# Editing a minibinder against a fish PDZ domain

The target was a PDZ domain-containing protein from Actinopterygii.

Target sequence: SVAEDWIIARLQGGAPWGFTLQGGLEHGESLIISKVEEGGKADSLEQPLRVGDEIVIINDIELTGYRQEAIALIKGSYKTLQLTVRRYALAPFSKHEGLQAHSNINHKK

Starting binder, 82 residues: QLKKLTAEEEEMLEIINEGSGADSEEEKLEKRIFLRYFFLNAAMEGLSEEQKKEMRKAKDLRKMYESFKELMREIRAELRRQ

Predicted structure:
Amino acid sequence: SVAEDWIIARLQGGAPWGFTLQGGLEHGESLIISKVEEGGKADSLEQPLRVGDEIVIINDIELTGYRQEAIALIKGSYKTLQLTVRRYALAPFSKHEGLQAHSNINHKK
Amino acid sequence: QLKKLTAEEEEMLEIINEGSGADSEEEKLEKRIFLRYFFLNAAMEGLSEEQKKEMRKAKDLRKMYESFKELMREIRAELRRQ
């Protein structure tokens, strides 16, 4: 009962974009958003990016999964940056929802 | 391997490879990223096909690739600090 959503985030106005990456194929890991700056561009979207979103497409370019590739393509963006991310939706009843729903984000560095 | 290169991309690779020996896996990755970076930048700058063709001339292309390699060194250095 886990479904994945594909979210397109269209950021405007140039860097800074307001998110941080972690992981990538350099380390045998998925490339994910590890931080979303409170009040930044990524946070201010109608559908904000979230920690844990996996980045799969940048500006219509499907990534190989390497973090260095993603960073290079983001630096190659000027006024706009479009990300397509994969997000797993929680099941309708999640046993973990109450445990972490309101406290877990405060530990981000 | 996973994705077929266009004729333009193959031509660009021939130019930046210029008699070099076999590439390491890291070098292959870097060159593939360069191709994507080049066309992304051209699109973001609104360059015409003629302008893109001019920038693909061997001297200019190799110069851009050298600058791109410097960018990649900076990115990789930043990643190692994490």

All structures and binding effects here were predicted from computer models, and none was measured.

## Helix 2 and the target's helix and loops

The first step was Y37S, in binder helix 2, where the tyrosine lay against target A72 and G76. Taken on its own, Y37S appeared in the model to disfavor binding strongly. No reliable binding arrangement emerged, and the starting design remained the current lead. Alanine and glycine leave a shallow surface that a broad ring can cover, and serine was probably too small to do so.

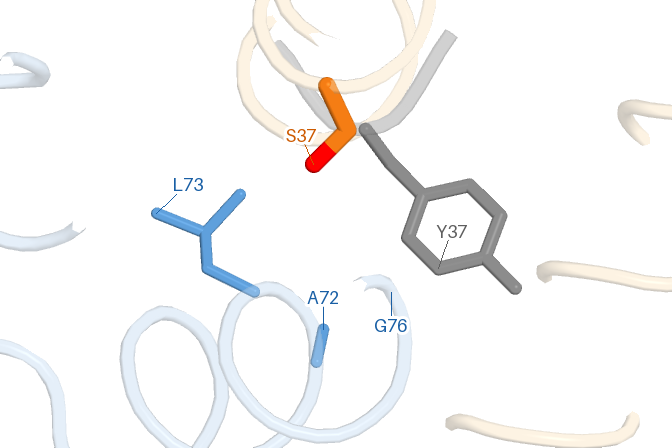
Y37S, laid onto the earlier design's pose, near target A72, L73 and G76, with the old side chain gray, the new one orange and target residues blue. These views use one predicted model apiece and draw its polar contacts as dashes; the discussion ignores those that don't recur across predictions.

Next came A43K, farther along helix 2, where the alanine had no consistent contact with the target. Predicted binding under A43K was improved, and the variant became the current lead. The lysine formed a salt bridge with target D60. Its length and positive charge likely let an idle position reach this acidic loop residue.

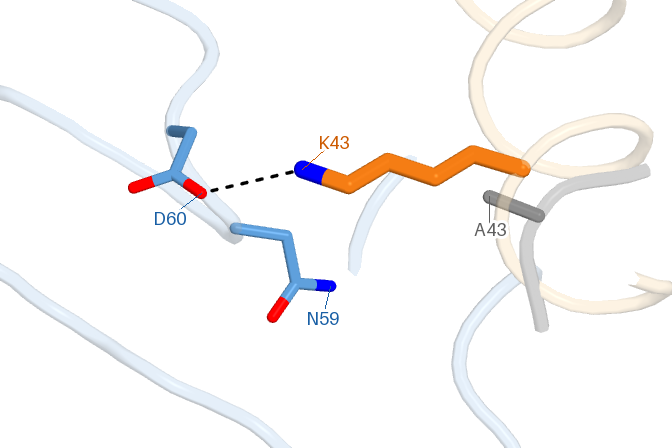
A43K with target N59 and D60.

## Where helices 2 and 4 met target Q68

L29H+I75V changed both helices. Binder L29 rested on target Y66 and Q68, while I75, in helix 4, nestled among target Q68, I71, A72 and K75. This variant was predicted to bind much less tightly than the current lead and was dropped. The model could not place it with confidence. Histidine is more polar than leucine and valine is shorter than isoleucine, so either edit could have weakened nonpolar packing.

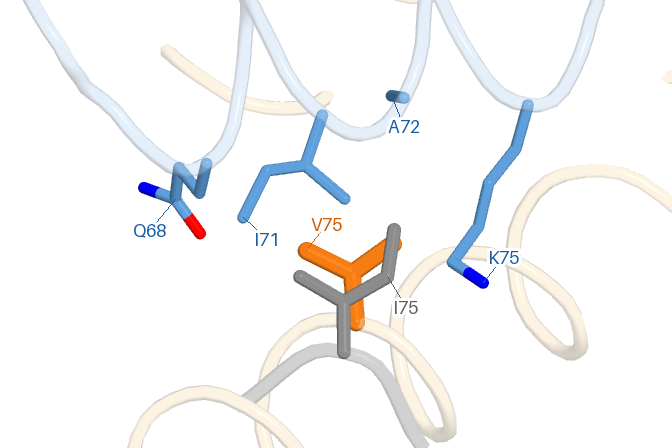
I75V with target Q68, I71, A72 and K75.

M72S replaced a helix 4 methionine that leaned on target Q68. The modelled variant showed weaker binding than the current lead and was set aside. Serine kept no regular contact with the target, presumably because it could not span the gap.

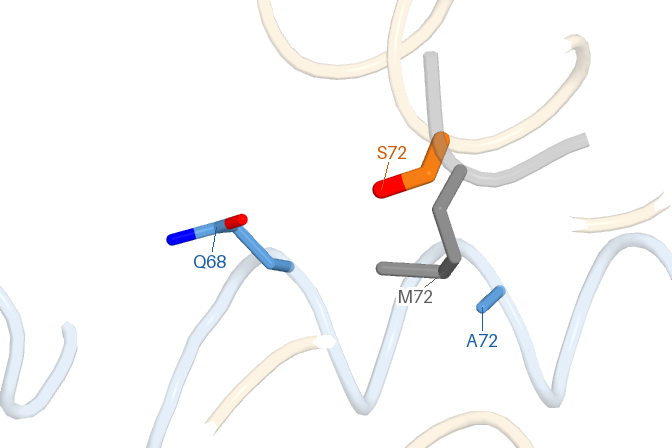
M72S with target Q68 and A72.

L29I+I33A+R36G altered successive turns of helix 2. Binder L29 touched target Y66 and Q68, and I33 touched target Q68 and E69. Binder R36 lay against target I61, hydrogen-bonded to the E62 backbone and formed a salt bridge with E69. Incorporating these edits was predicted to reduce affinity sharply, so none was kept. The complex had no dependable geometry. Lost side-chain bulk and glycine's tendency to loosen helices were both plausible causes, but the step could not separate them.

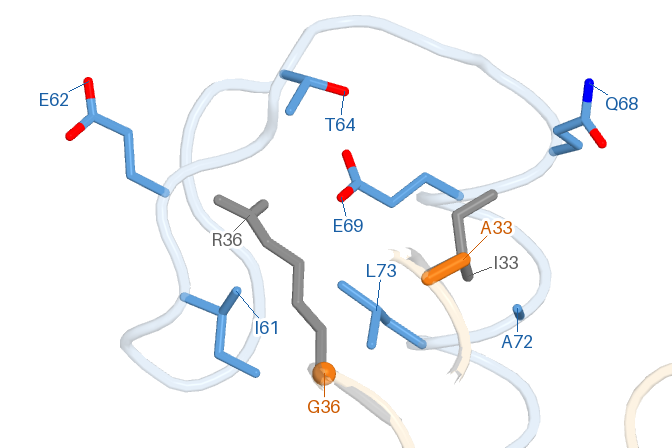
R36G and I33A, laid onto the earlier design's pose, near target I61, E62, Q68 and E69.

L71Y enlarged a helix 4 residue that only grazed target K75. It was expected to lower affinity and was not adopted. The tyrosine packed against target A72 and K75 and hydrogen-bonded to the A72 backbone. Binder K3 also gained a salt bridge to target E62, and binder R76 a hydrogen bond to target Q68. However, binder Y37 lost its hold on target A72 and G76, suggesting that the new ring competed with it for the same surface.

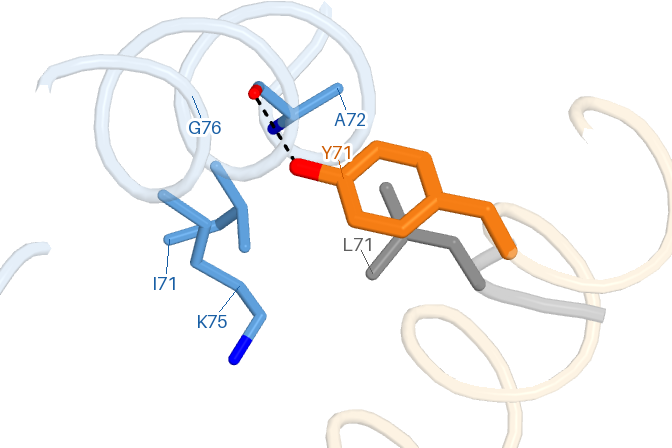
L71Y with target I71, A72, K75 and G76.

I75D put a charge where the binder's isoleucine sat among target Q68, I71, A72 and K75. Taken on its own, it appeared to disfavor predicted binding heavily and was discarded. The aspartate still touched target I71 and formed a salt bridge with K75, but left Q68 and A72. Binder L2, L40 and F68 picked up packing elsewhere, while binder K43 lost its bridge to target D60. The new ion pair probably could not repay the cost of putting a carboxylate into a nonpolar contact.

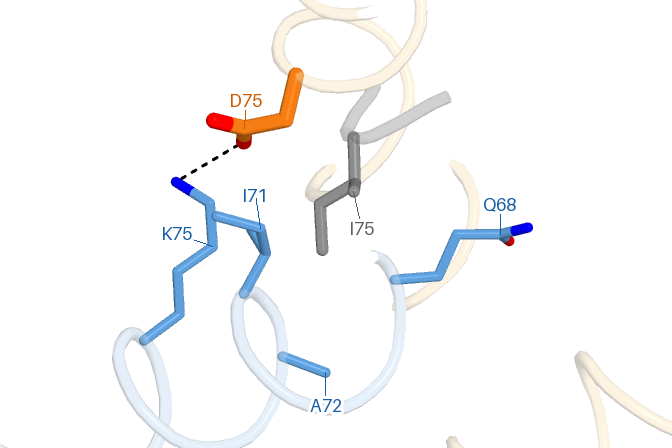
I75D with target Q68, I71, A72 and K75.

## The middle of helix 2

I33F+L40F introduced aromatic rings at binder I33, which touched target Q68 and E69, and binder L40, which touched target N59, I61 and L73. Modelled binding under the pair was impaired, and the current lead stood. F33 lay on target Y66 and E69, leaving Q68. F40 kept the leucine's partners and added target G76 and S77. The contacts did not clearly explain the decline, although either rigid ring may have fitted awkwardly.

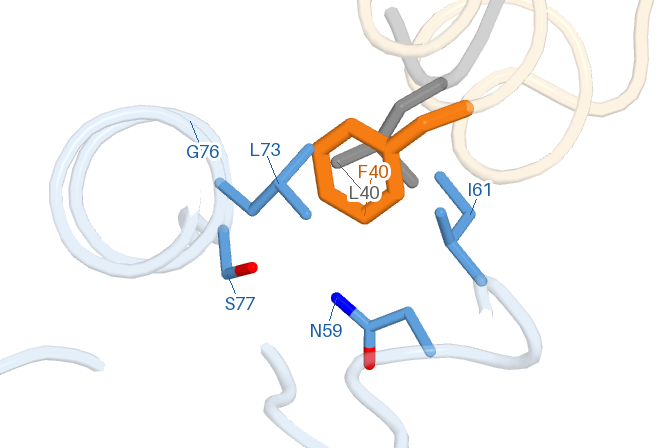
L40F with target N59, I61, L73, G76 and S77.

K3H+I33M+Y37D combined a loop edit with changes in helix 2. Binder K3 brushed target E62, I33 met target Q68 and E69, and Y37 covered target A72 and G76. The variant was predicted to bind far less tightly than the current lead and went no further. No trustworthy complex was found. Losing the tyrosine was a reasonable suspect, given Y37S, but the other edits could have contributed.

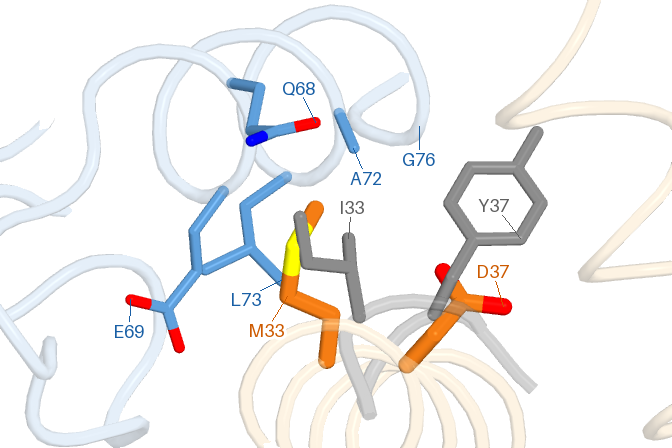
I33M and Y37D with target Q68, E69, A72, L73 and G76.

Q1E+L40K changed the binder's first residue, which had no lasting target contact, and the leucine resting on target N59, I61 and L73. In the model, this variant showed much weaker binding than the current lead and was rejected. Its placement on the target was uncertain. A charged lysine beside nonpolar target I61 and L73 seemed the likelier problem, though it was not tested alone.

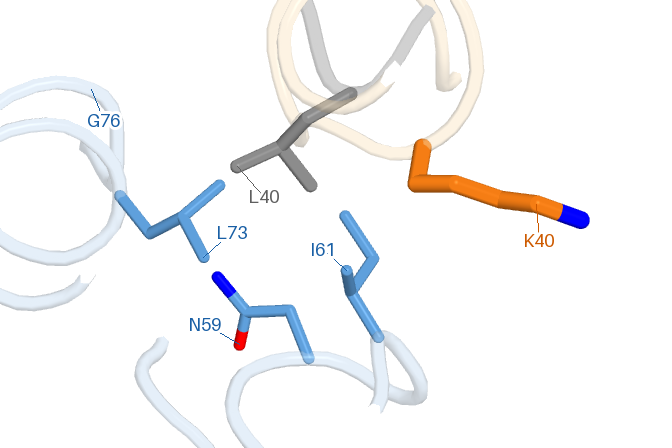
L40K with target N59, I61, L73 and G76.

R36A removed the binder arginine's packing against target I61, its hydrogen bond to the E62 backbone and its salt bridge with E69. Incorporating R36A was predicted to leave affinity about unchanged, and the current lead was retained. Alanine made only glancing contact with target I61 and L73, and binder L40 slipped off I61. The arginine's polar bonds evidently added little net benefit, perhaps because water competes well for exposed charged groups.

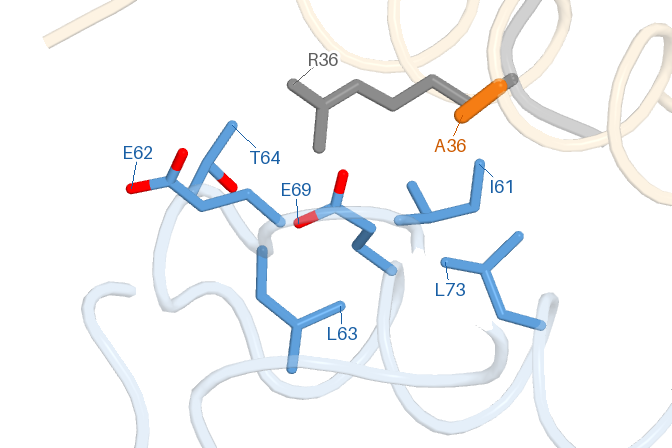
R36A with target I61, E62, T64, E69 and L73.

## Helix 4 and its helix 2 neighbors

I33M+L71Y+M72F changed binder I33, which lay on target Q68 and E69, L71, which skimmed target K75, and M72, which met target Q68. The combination was expected to lower affinity greatly and was abandoned. The model settled on no convincing arrangement. L71Y had already been unfavorable alone, and another ring beside it may have added crowding, but the contribution of each edit remained unknown.

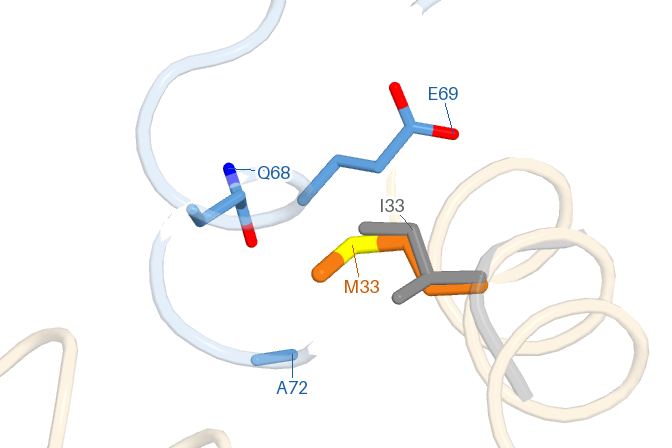
I33M, laid onto the earlier design's pose, near target Q68, E69 and A72.

M72L returned to the binder methionine against target Q68, this time preserving its nonpolar character. Taken on its own, M72L appeared to disfavor binding in the model, so methionine stayed. Leucine only just reached Q68, and binder Y37 lost target G76, although binder K3 and R76 gained polar bonds to target E62 and Q68, respectively. Together with M72S, this suggested that methionine's long, flexible reach mattered more than hydrophobicity alone.

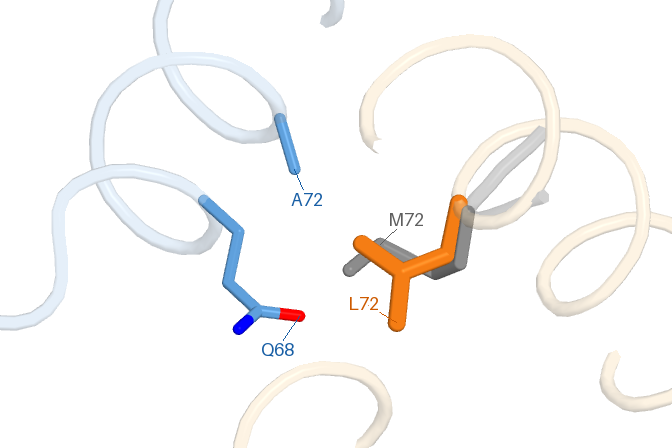
M72L with target Q68 and A72.

R36K+L79R edited the binder arginine that engaged target I61, E62 and E69, and a helix 4 leucine lying on target R67, Q68 and I71. Predicted binding under the pair was improved, making this the current lead. K36 preserved the arginine's interactions and added a hydrogen bond to target T64, whereas R79 merely brushed target R67. Elsewhere, binder L40 reached target G76, binder M44 reached target S77, and binder R76 hydrogen-bonded to target Q68. The binder may have settled more favorably, but neither edit could be credited separately.

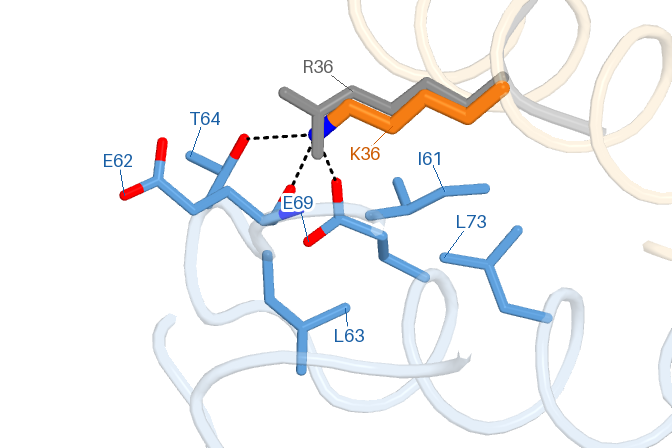
R36K with target I61, E62, T64 and E69.

## The target's 77–80 segment and the flanking contacts

L40N+N41Q+M44Q placed new amides along helix 2. Binder L40 had touched target N59, I61, L73 and G76, N41 had grazed target G76 and Y78, and M44 had rested on target S77. The variant was predicted to bind more tightly than the current lead and replaced it.

N40 kept packing against target I61 and L73 while hydrogen-bonding to N59, S77 and the L73 backbone. Q41 touched target G76 and bonded to its backbone. Q44 lay against target S77 and Y78 and bonded to the backbone of Y78, K79 and T80. Binder K43 gained a bond to the target N59 backbone, and binder E45 packed and hydrogen-bonded with target Y78, although binder Y37 lost target G76. Amides both donate and accept hydrogen bonds, which probably suited this exposed backbone, but the gain belonged to the set.

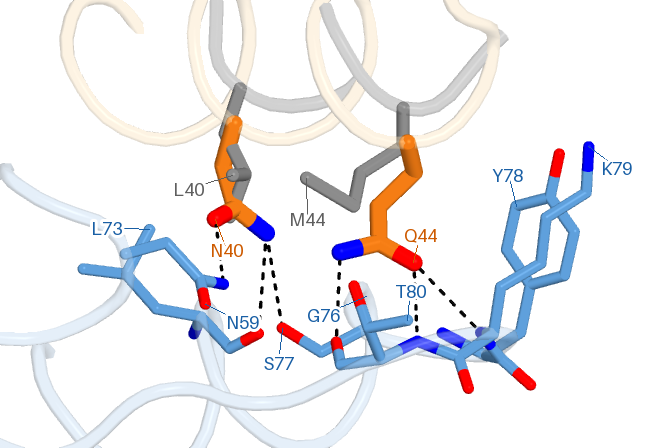
L40N and M44Q with target N59, L73, S77, Y78, K79 and T80.

Q41F replaced the binder glutamine that packed against and hydrogen-bonded to target G76. The modelled variant showed binding on par with the current lead, which was kept. Phenylalanine found no stable target contact, and a salt bridge between binder E78 and target K75 disappeared. Q41's bond therefore seemed a dispensable part of the network.

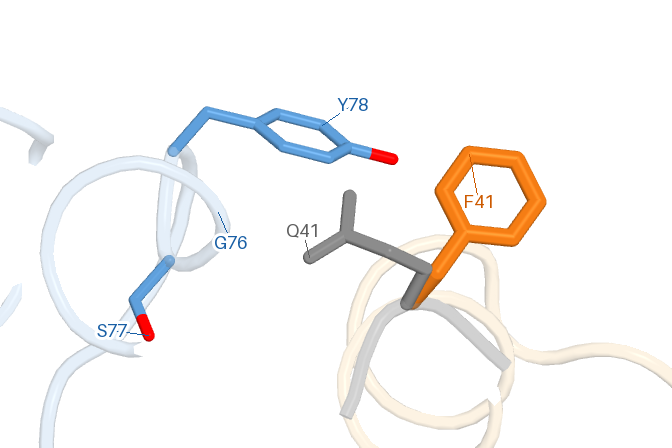
Q41F with target G76, S77 and Y78.

I75S+R79D changed binder I75, seated among target Q68, I71, A72 and K75, and binder R79, at the fringe of target R67. Incorporating the pair was predicted to reduce affinity, and it was not carried forward. D79 formed a salt bridge with target R67, but S75 retained only faint contact with target I71 and K75. As with I75D, an added ion pair probably failed to make up for lost nonpolar packing.

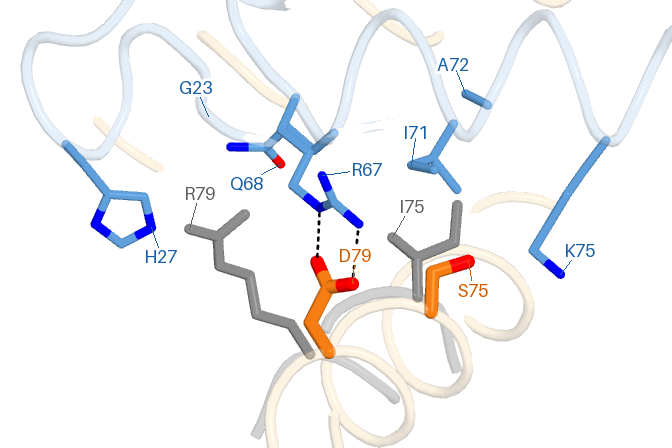
I75S and R79D with target R67, Q68, I71, A72 and K75.

Q44R+K63P replaced the binder glutamine that engaged target S77 through T80, and a helix 4 lysine with no persistent target contact. These edits were expected to lower affinity substantially and were discarded. Neither new residue held onto the target. Hydrogen bonds from binder N40, Q41 and E45 to target S77, G76 and Y78, respectively, also vanished, while binder K36 gained packing on target E69. Arginine may have fitted the backbone site poorly, or proline may have distorted helix 4.

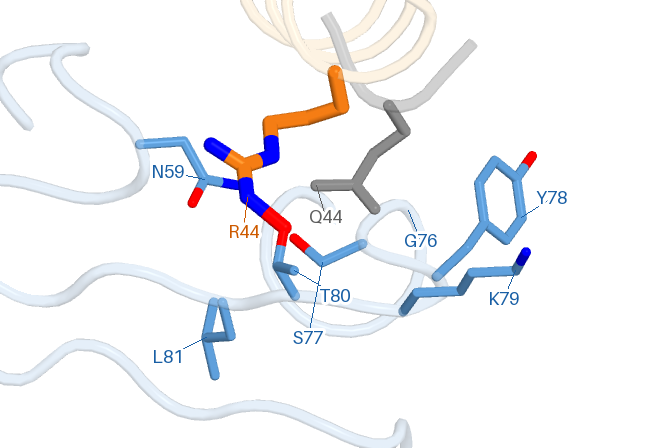
Q44R with target S77, Y78, K79 and T80.

## What this target wants from a binder

The best design carried R36K+L40N+N41Q+A43K+M44Q+L79R. It had a confidently modelled interface and was predicted to bind far better than the start.

Final binder: QLKKLTAEEEEMLEIINEGSGADSEEEKLEKRIFLKYFFNQAKQEGLSEEQKKEMRKAKDLRKMYESFKELMREIRAERRRQ

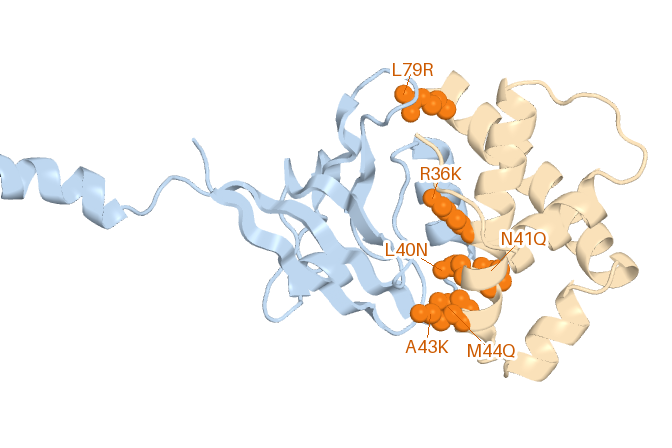
The final complex, with the target pale blue, the binder pale orange and side chains that differ from the start as orange spheres.

The predictions favored nonpolar packing along the target's helix, with binder I75 among target Q68, I71, A72 and K75, and a long, flexible M72 reaching target Q68. Binder L29 and I33 continued this surface across target Y66, Q68 and E69, though neither was edited alone. Y37 mattered in the early designs, even though it was not among the final model's steady contacts.

Along the target's loops, the predictions favored a positive residue at binder 43, facing target D60, and neutral amides at binder 40 and 44, supported as part of a combined edit. Binder 36 and 41 were more forgiving, each shedding polar bonds with little predicted cost.

The predictions argued against shrinking Y37, shortening M72, putting tyrosine at binder 71 or making binder 75 small and polar or charged. Combinations containing lysine at binder 40, arginine at 44, or glycine or proline within a helix also fared badly, with the individual causes unresolved. New hydrogen bonds and salt bridges were no guarantee of better predicted binding when they displaced well-fitted packing.